Mutations in a minibinder against a metal-dependent transcriptional regulator

The target was a metal-dependent transcriptional regulator from Eubacteriales, possibly a single domain of it.

Target sequence: MKLHASGEDYLETILVLQKKLGMVRSVDVARHMEVSKPSVCNAVATLRDGGFLTMDEDHFLHLTDVGREVAEEAYTNYAQRESDRYGDRPHGFDNDKRDKSVY

Starting binder sequence: SALRSAFRAFNAAVQAFVKSGGGKDSPAALKNFVASREALIKEVEAQIAKTSDEKVREKYEEALKELKKSEEELKKRPARAQLRIFLIMKDLNQ

This is the structural model for those sequences.
Amino acid sequence: MKLHASGEDYLETILVLQKKLGMVRSVDVARHMEVSKPSVCNAVATLRDGGFLTMDEDHFLHLTDVGREVAEEAYTNYAQRESDRYGDRPHGFDNDKRDKSVY
Amino acid sequence: SALRSAFRAFNAAVQAFVKSGGGKDSPAALKNFVASREALIKEVEAQIAKTSDEKVREKYEEALKELKKSEEELKKRPARAQLRIFLIMKDLNQ
Repeated sequence: MKLHASGEDYLETILVLQKKLGMVRSVDVARHMEVSKPSVCNAVATLRDGGFLTMDEDHFLHLTDVGREVAEEAYTNYAQRESDRYGDRPHGFDNDKRDKSVY
Repeated sequence: SALRSAFRAFNAAVQAFVKSGGGKDSPAALKNFVASREALIKEVEAQIAKTSDEKVREKYEEALKELKKSEEELKKRPARAQLRIFLIMKDLNQ
């Protein structure tokens, strides 16, 4: 059972998808994480209630300052853990401007 | 209600603290973060003393453990601390 990590995973996913797509909805999150839409809707509602993200009138998701800080910390820890664990070269590491904006 | 007010104040104080670059741009944000943490600790301790439900007490104790981390530790990851405490306490409000 994944209790505390799931909130961070959703926020990290929204951060990543915002950089890739520019505009993020719950359906984008569901597809990326391969979880059901109802599960995403419940998680989004919870994180909205906590002040970690907002949803506008067109249903786009936006990270708050605290939501972004959590997401960035989770993303940095994931990237560090992947580098340490395998030592592998990232595919397409330095061939795209989008990669620079993420780092 | 006192617990709910202290919780909202803590969340607002964390948001202001993060926005101020960890207090660099606003010494008041740091002061409010410290004060709101202390106030929330007191209210959570009151709930632990009042509740007879073991599951509810365990959740408050878990939240208290997060709150009672050293000031230095909380200042390093304040938004993460807010998220963990919120998720613990949201279960109690369902």

All structures and binding outcomes described here were computed predictions, and none was measured experimentally.

1. The binder mutation K19R left predicted affinity about level with that of the starting design, which served as the baseline. K19, in helix 1, had only grazed target D65, whereas arginine formed a salt bridge with it. A charge pair at the margin of an interface competes with water, which may explain why this one made so little difference. The mutation was not kept.

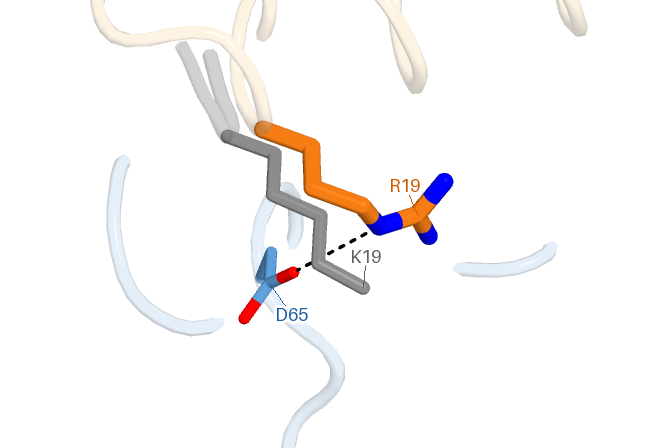
K19R beside target D65, with the old side chain in gray, the new one in orange and the target residue in blue. In every panel, a dashed line is a polar contact in that particular model; the text counts only contacts that most of the models share.

2. F86M/L87V, in helix 5, was predicted to diminish binding. The ring of F86 had rested against target T46, D49, G50 and F52; methionine reached target L47 but gave up D49. Shortening L87 to valine removed its faint contact with target T46. Elsewhere, binder Q15 gained a hydrogen bond to the backbone of target G51, and binder R84 a salt bridge with target E8. These gains may have been outweighed by poorer packing, although the effects of the two mutations could not be separated. Both were dropped.

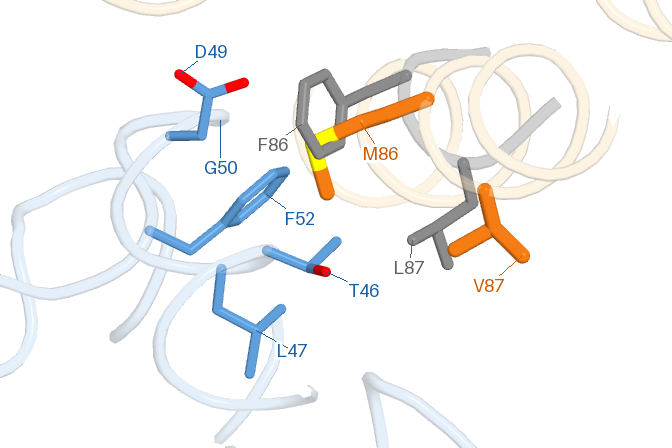
F86M/L87V with target T46, L47, D49, G50 and F52.

3. The helix 1 mutant Q15K scored about the same as the baseline. Lysine lay against target V66 as glutamine had, presumably through the nonpolar stem that both side chains possess. Binder K19 gained a salt bridge with target D65, while binder V18 lost its packing against target D65 and V66. These changes may have offset one another, and Q15 was retained.

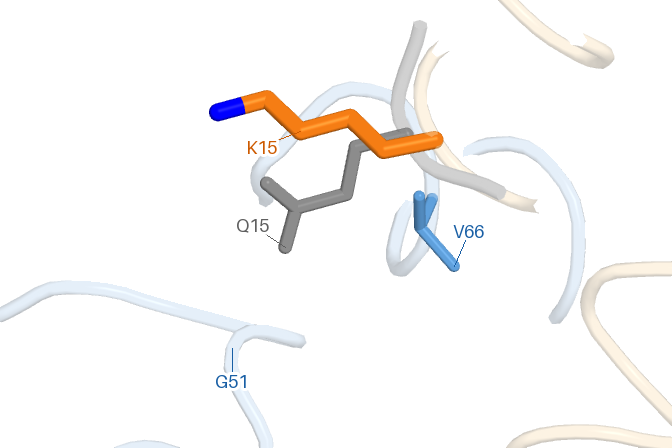
Q15K with target G51 and V66.

4. With L83Q, in helix 5, predicted affinity decreased sharply. Leucine had sat against target E8 and F52. The mutant could not be placed reliably on the target, so its contacts were unknown. A plausible explanation was that the surface around target F52 called for a hydrophobic partner, since burying a polar amide is costly unless its hydrogen bonds are satisfied. The baseline kept L83.

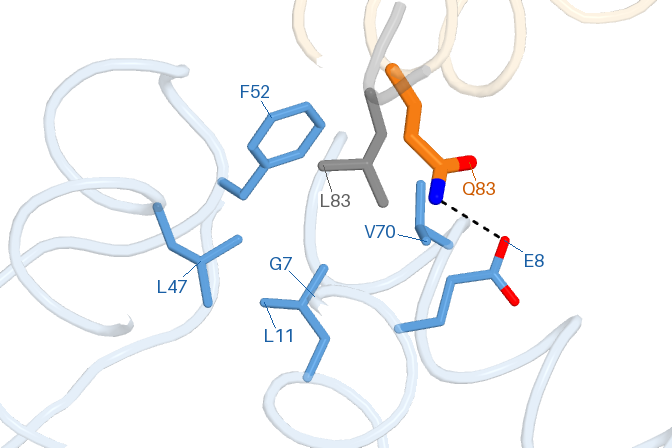
L83Q with target G7, E8, L11, L47, F52 and V70.

5. F86H made no appreciable difference to predicted binding. Histidine preserved the packing of this helix 5 position against target D49, G50 and F52, and formed hydrogen bonds to the backbone of target T46 and G50. The site therefore appeared to accept a polar ring, with the hydrogen bonds perhaps compensating for the smaller hydrophobic surface. The starting design remained the baseline.

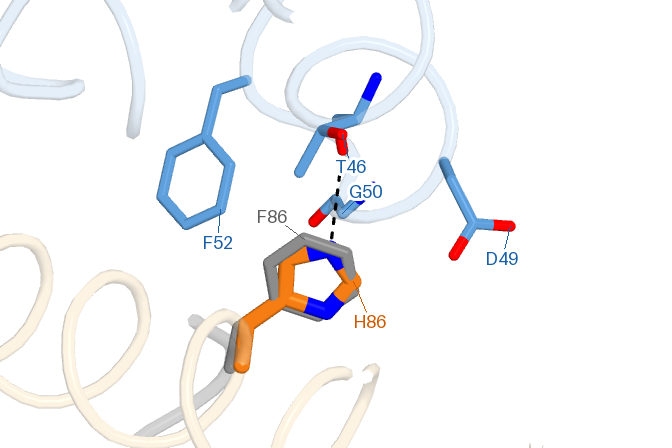
F86H with target T46, D49, G50 and F52.

6. A39T/K69S was predicted to boost binding. Neither binder position 39, in helix 2, nor position 69, in a loop, made lasting contact with the target before or after mutation. The contact gained was elsewhere, a salt bridge between binder R84 and target E8. An indirect effect on the seating of helix 5 was possible, but the contacts did not show how it arose or which mutation mattered. The double mutant became the baseline.

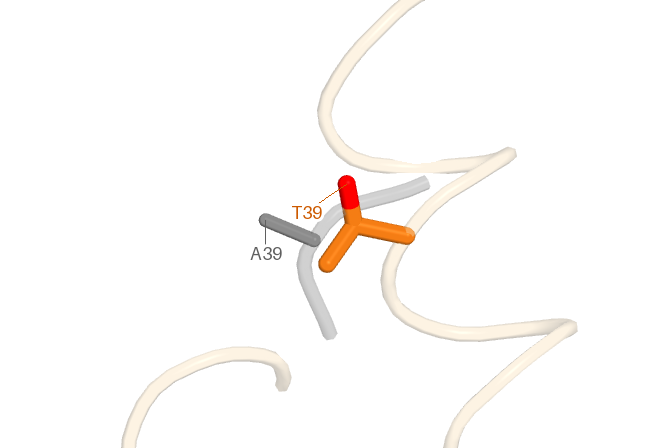
A39T, with no target residue near enough to be drawn.

7. The modelled interface deteriorated greatly with Q82A. In helix 5, glutamine had formed a hydrogen bond to the backbone of target G50 and leaned against target F52; alanine kept only a glancing contact with F52. The binder also shifted on the target. Its Q15 left target V66 and bonded to the backbone of target D49, its V18 exchanged target D65 and E69 for G51, and its R80 gained packing against target E8. The rearrangement suggested that Q82 helped hold the binder in register. The mutation was discarded.

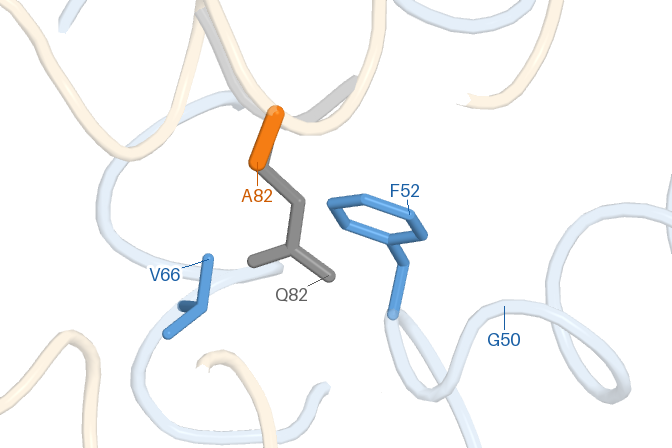
Q82A with target G50, F52 and V66.

8. Q47E, in helix 2 of the binder, scored on a par with the baseline. Neither glutamine nor glutamate engaged the target consistently, so the added negative charge probably lay too far from the interface to matter. The mutation was not carried forward.

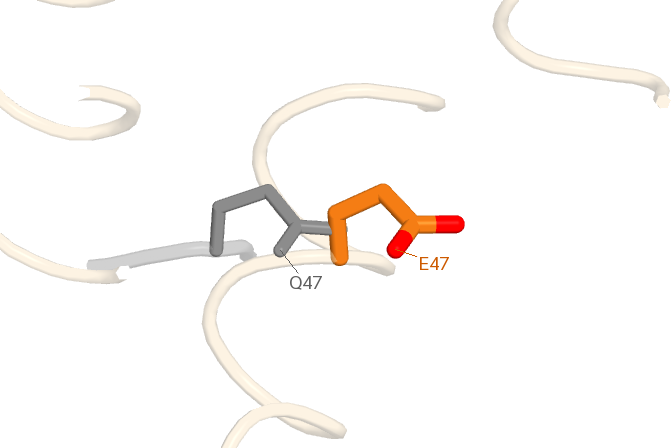
Q47E, with no target residue within drawing distance.

9. Predicted affinity was essentially unchanged by A49K, also in helix 2. Despite its greater length and positive charge, lysine found no regular partner on the target, and alanine had had none either. The baseline remained A39T/K69S.

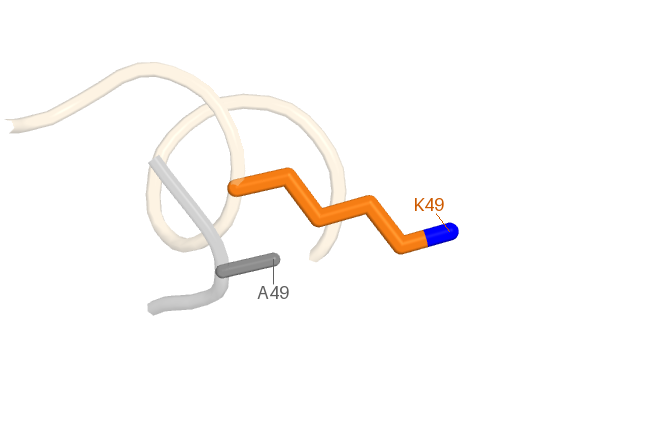
A49K, with no target residue close enough to appear.

10. The helix 5 mutant R80K/F86Y was predicted to bind worse. R80 had formed a salt bridge with target E8, whereas lysine paired with target E73. Tyrosine retained the ring contacts with target T46, D49, G50 and F52, and added hydrogen bonds to D49 and to the backbone of T46 and G50. Loss of the R80 bridge may have cost more than these bonds returned, but a penalty for burying the tyrosine hydroxyl could not be excluded. Neither mutation was kept.

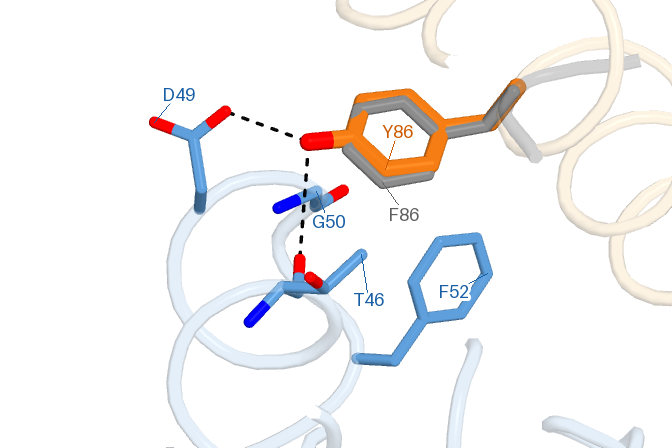
F86Y with target T46, D49, G50 and F52.

11. K19Y scored below the baseline. Tyrosine at this helix 1 position only brushed target D65, as lysine had, so the contacts did not explain the decline. Because arginine had been tolerated in mutant 1, a positive charge near the acidic D65 may have been useful even without a close pairing. K19 was retained.

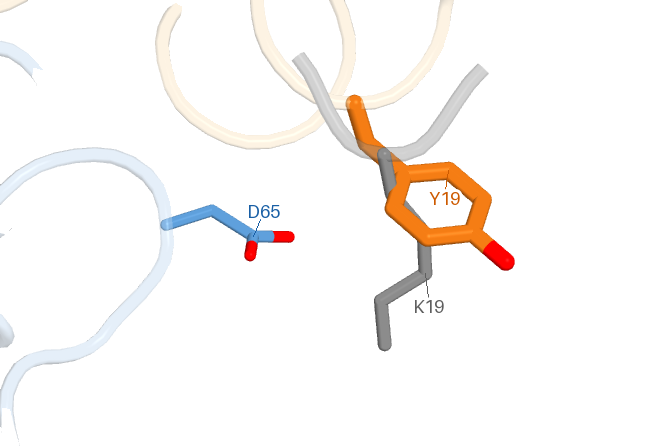
K19Y beside target D65.

12. Predicted affinity decreased with V18A, in helix 1. The branched valine side chain had fitted against target D65, V66 and E69, whereas alanine maintained no contact with the target. The salt bridge between binder R84 and target E8 also disappeared. Valine thus seemed to supply the bulk that helix 1 needed to reach the target, and perhaps steadied helix 5 as well. The baseline was unchanged.

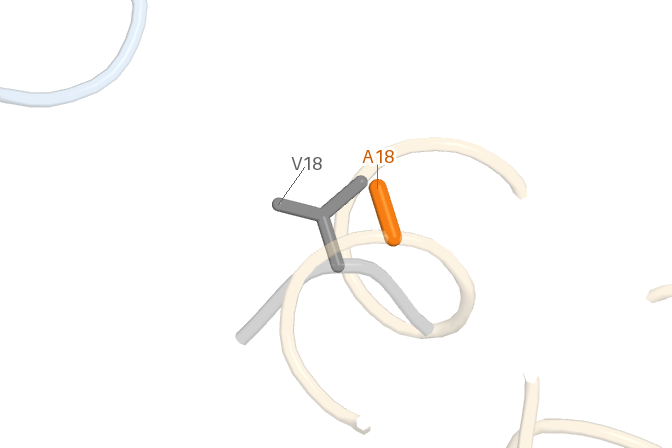
V18A, with the old binder superimposed on the new pose and no target residue near enough to be drawn.

13. With K19R/R80K, the modelled interface deteriorated. In helix 1, arginine made only the marginal contact with target D65 that lysine had made. In helix 5, the salt bridge from R80 to target E8 gave way to faint contacts with target E8, V70, E73 and N77. K19R alone had been neutral, albeit on the earlier baseline, so R80K was the likelier cause, in keeping with mutant 10. Lysine may have lacked the reach and the broad guanidinium group that let arginine hold E8. Both mutations were set aside.

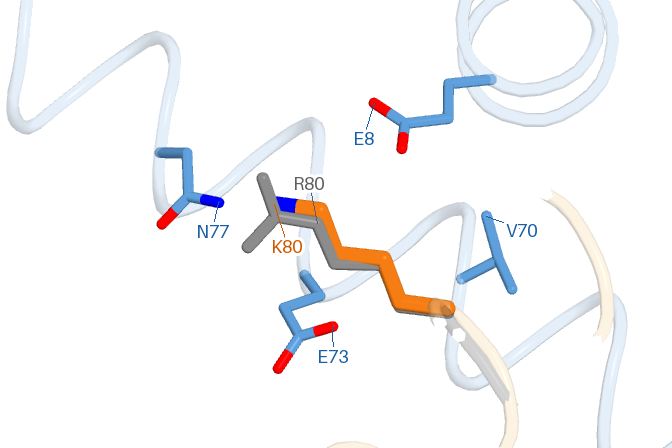
R80K with target E8, V70, E73 and N77.

14. A79Y, in helix 5, was predicted to bind far worse. Alanine had nestled against target V66, and tyrosine contacted both V66 and E69. Binder R80 gained packing against target E8, but binder V18 lost its hold on target D65, V66 and E69. The large ring probably acted as a wedge, taking up space that helix 1 needed on the same patch. The baseline kept A79.

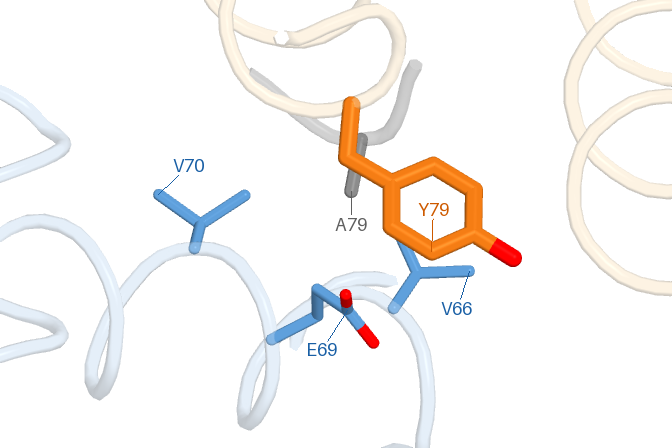
A79Y with target V66, E69 and V70.

15. L83F/F86M, in helix 5, scored below the baseline. Phenylalanine at position 83 kept the contacts of leucine with target G7, E8 and F52 and extended to L11 and V70. Methionine at position 86 held target G50 and F52 but lost T46 and D49. Binder R80 gained packing and a salt bridge with target E73, while binder R77 lost its packing there. The salt bridges from binder R84 to target E8 and from binder K90 to target D49 also broke. Either extra bulk at 83 or loss of the ring at 86 could have disturbed the helix, and neither mutation was adopted.

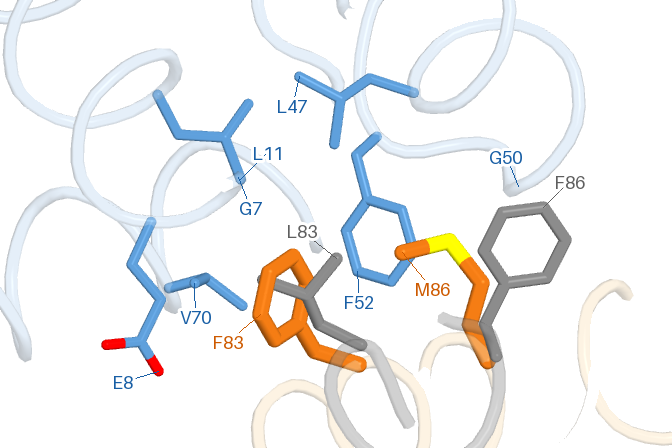
L83F/F86M with target G7, E8, L11, L47, G50, F52 and V70.

16. The loop mutation R77E was predicted to diminish binding severely. Arginine had lain alongside target E73. Glutamate stayed in contact with that residue, which brought two negative charges together. Electrostatic repulsion on this acidic stretch of the target was the most likely explanation, and R77 was retained.

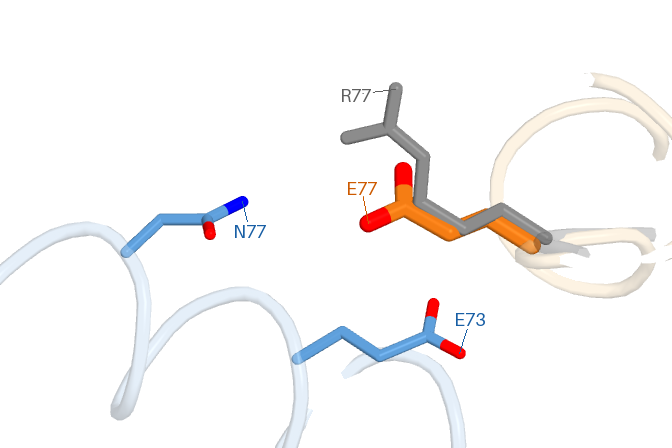
R77E with target E73 and N77.

17. Predicted affinity increased with K59L, in helix 3. Lysine had made no persistent contact with the target, and leucine only skimmed H91 in a target loop. However, binder E62 gained a hydrogen bond to H91, and binder I88 came to rest against it. Replacing a charged side chain with a hydrophobic one may have let the histidine settle among these residues, extending the interface. K59L joined A39T/K69S in the baseline.

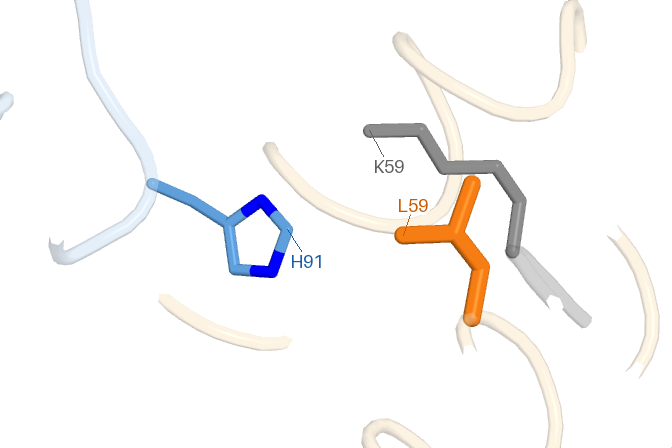
K59L beside target H91.

18. K19R, introduced into this new baseline, left predicted binding about the same. As in mutant 1, arginine turned a slight contact between helix 1 and target D65 into a salt bridge, again suggesting that the pairing offered little over a nearby lysine. The mutation was not kept.

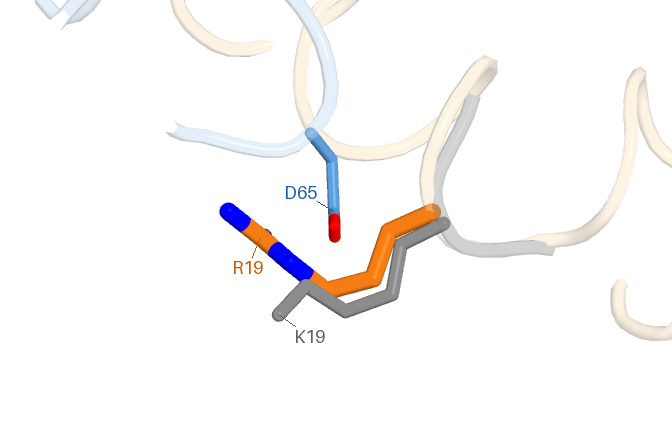
K19R beside target D65.

The best design overall was A39T/K59L/K69S. It was predicted to bind far better than the starting design, and its interface was modelled with confidence.

Final binder sequence: SALRSAFRAFNAAVQAFVKSGGGKDSPAALKNFVASRETLIKEVEAQIAKTSDEKVRELYEEALKELKSSEEELKKRPARAQLRIFLIMKDLNQ

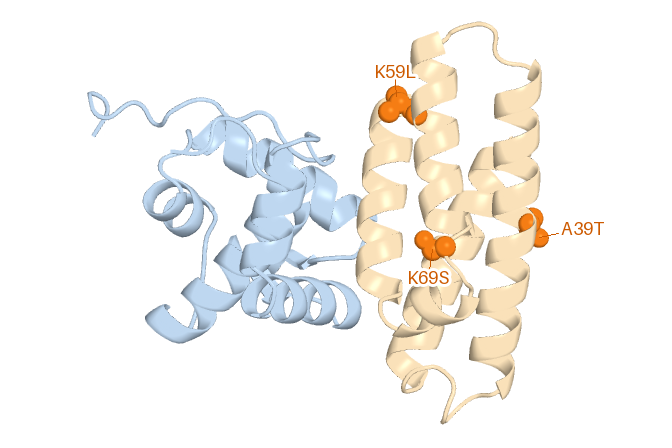
The whole final complex, with the target in pale blue, the binder in pale orange and the side chains that differ from the start as orange spheres.

Taken together, the predictions favored a binder that met this target mainly through helix 5. They favored leucine at binder position 83 against target G7, E8 and F52, and glutamine at 82 to bond with the backbone of target G50. At 86, a flat ring suited the surface formed by target T46, D49, G50 and F52, with phenylalanine and histidine about equal. Around target V66, the preferred arrangement was a small residue at binder position 79 together with valine at 18 in helix 1, while position 15 accepted glutamine or lysine.

Around this core, the predictions favored positive side chains facing the acidic residues of the target. In the final model, binder R77 paired with target E73, R80 with target E8, R84 with target E8 and D84, and K90 with target D49. Either lysine or arginine served at binder position 19. Leucine was favored at 59, where it accompanied contacts from binder E62, L87 and I88 to target H91, and binder T39 and S69 were favored as a pair, although neither engaged the target directly.

The changes most strongly disfavored by the predictions were a polar amide at binder position 83, truncation at 82, a bulky ring at 79 and a negative charge at 77. Alanine at 18 and tyrosine at 19 were also disfavored, as was every combination containing lysine at 80 or methionine at 86. An added hydrogen bond or salt bridge did not by itself ensure higher predicted affinity; the favored designs gained contacts while leaving the central interface residues in place.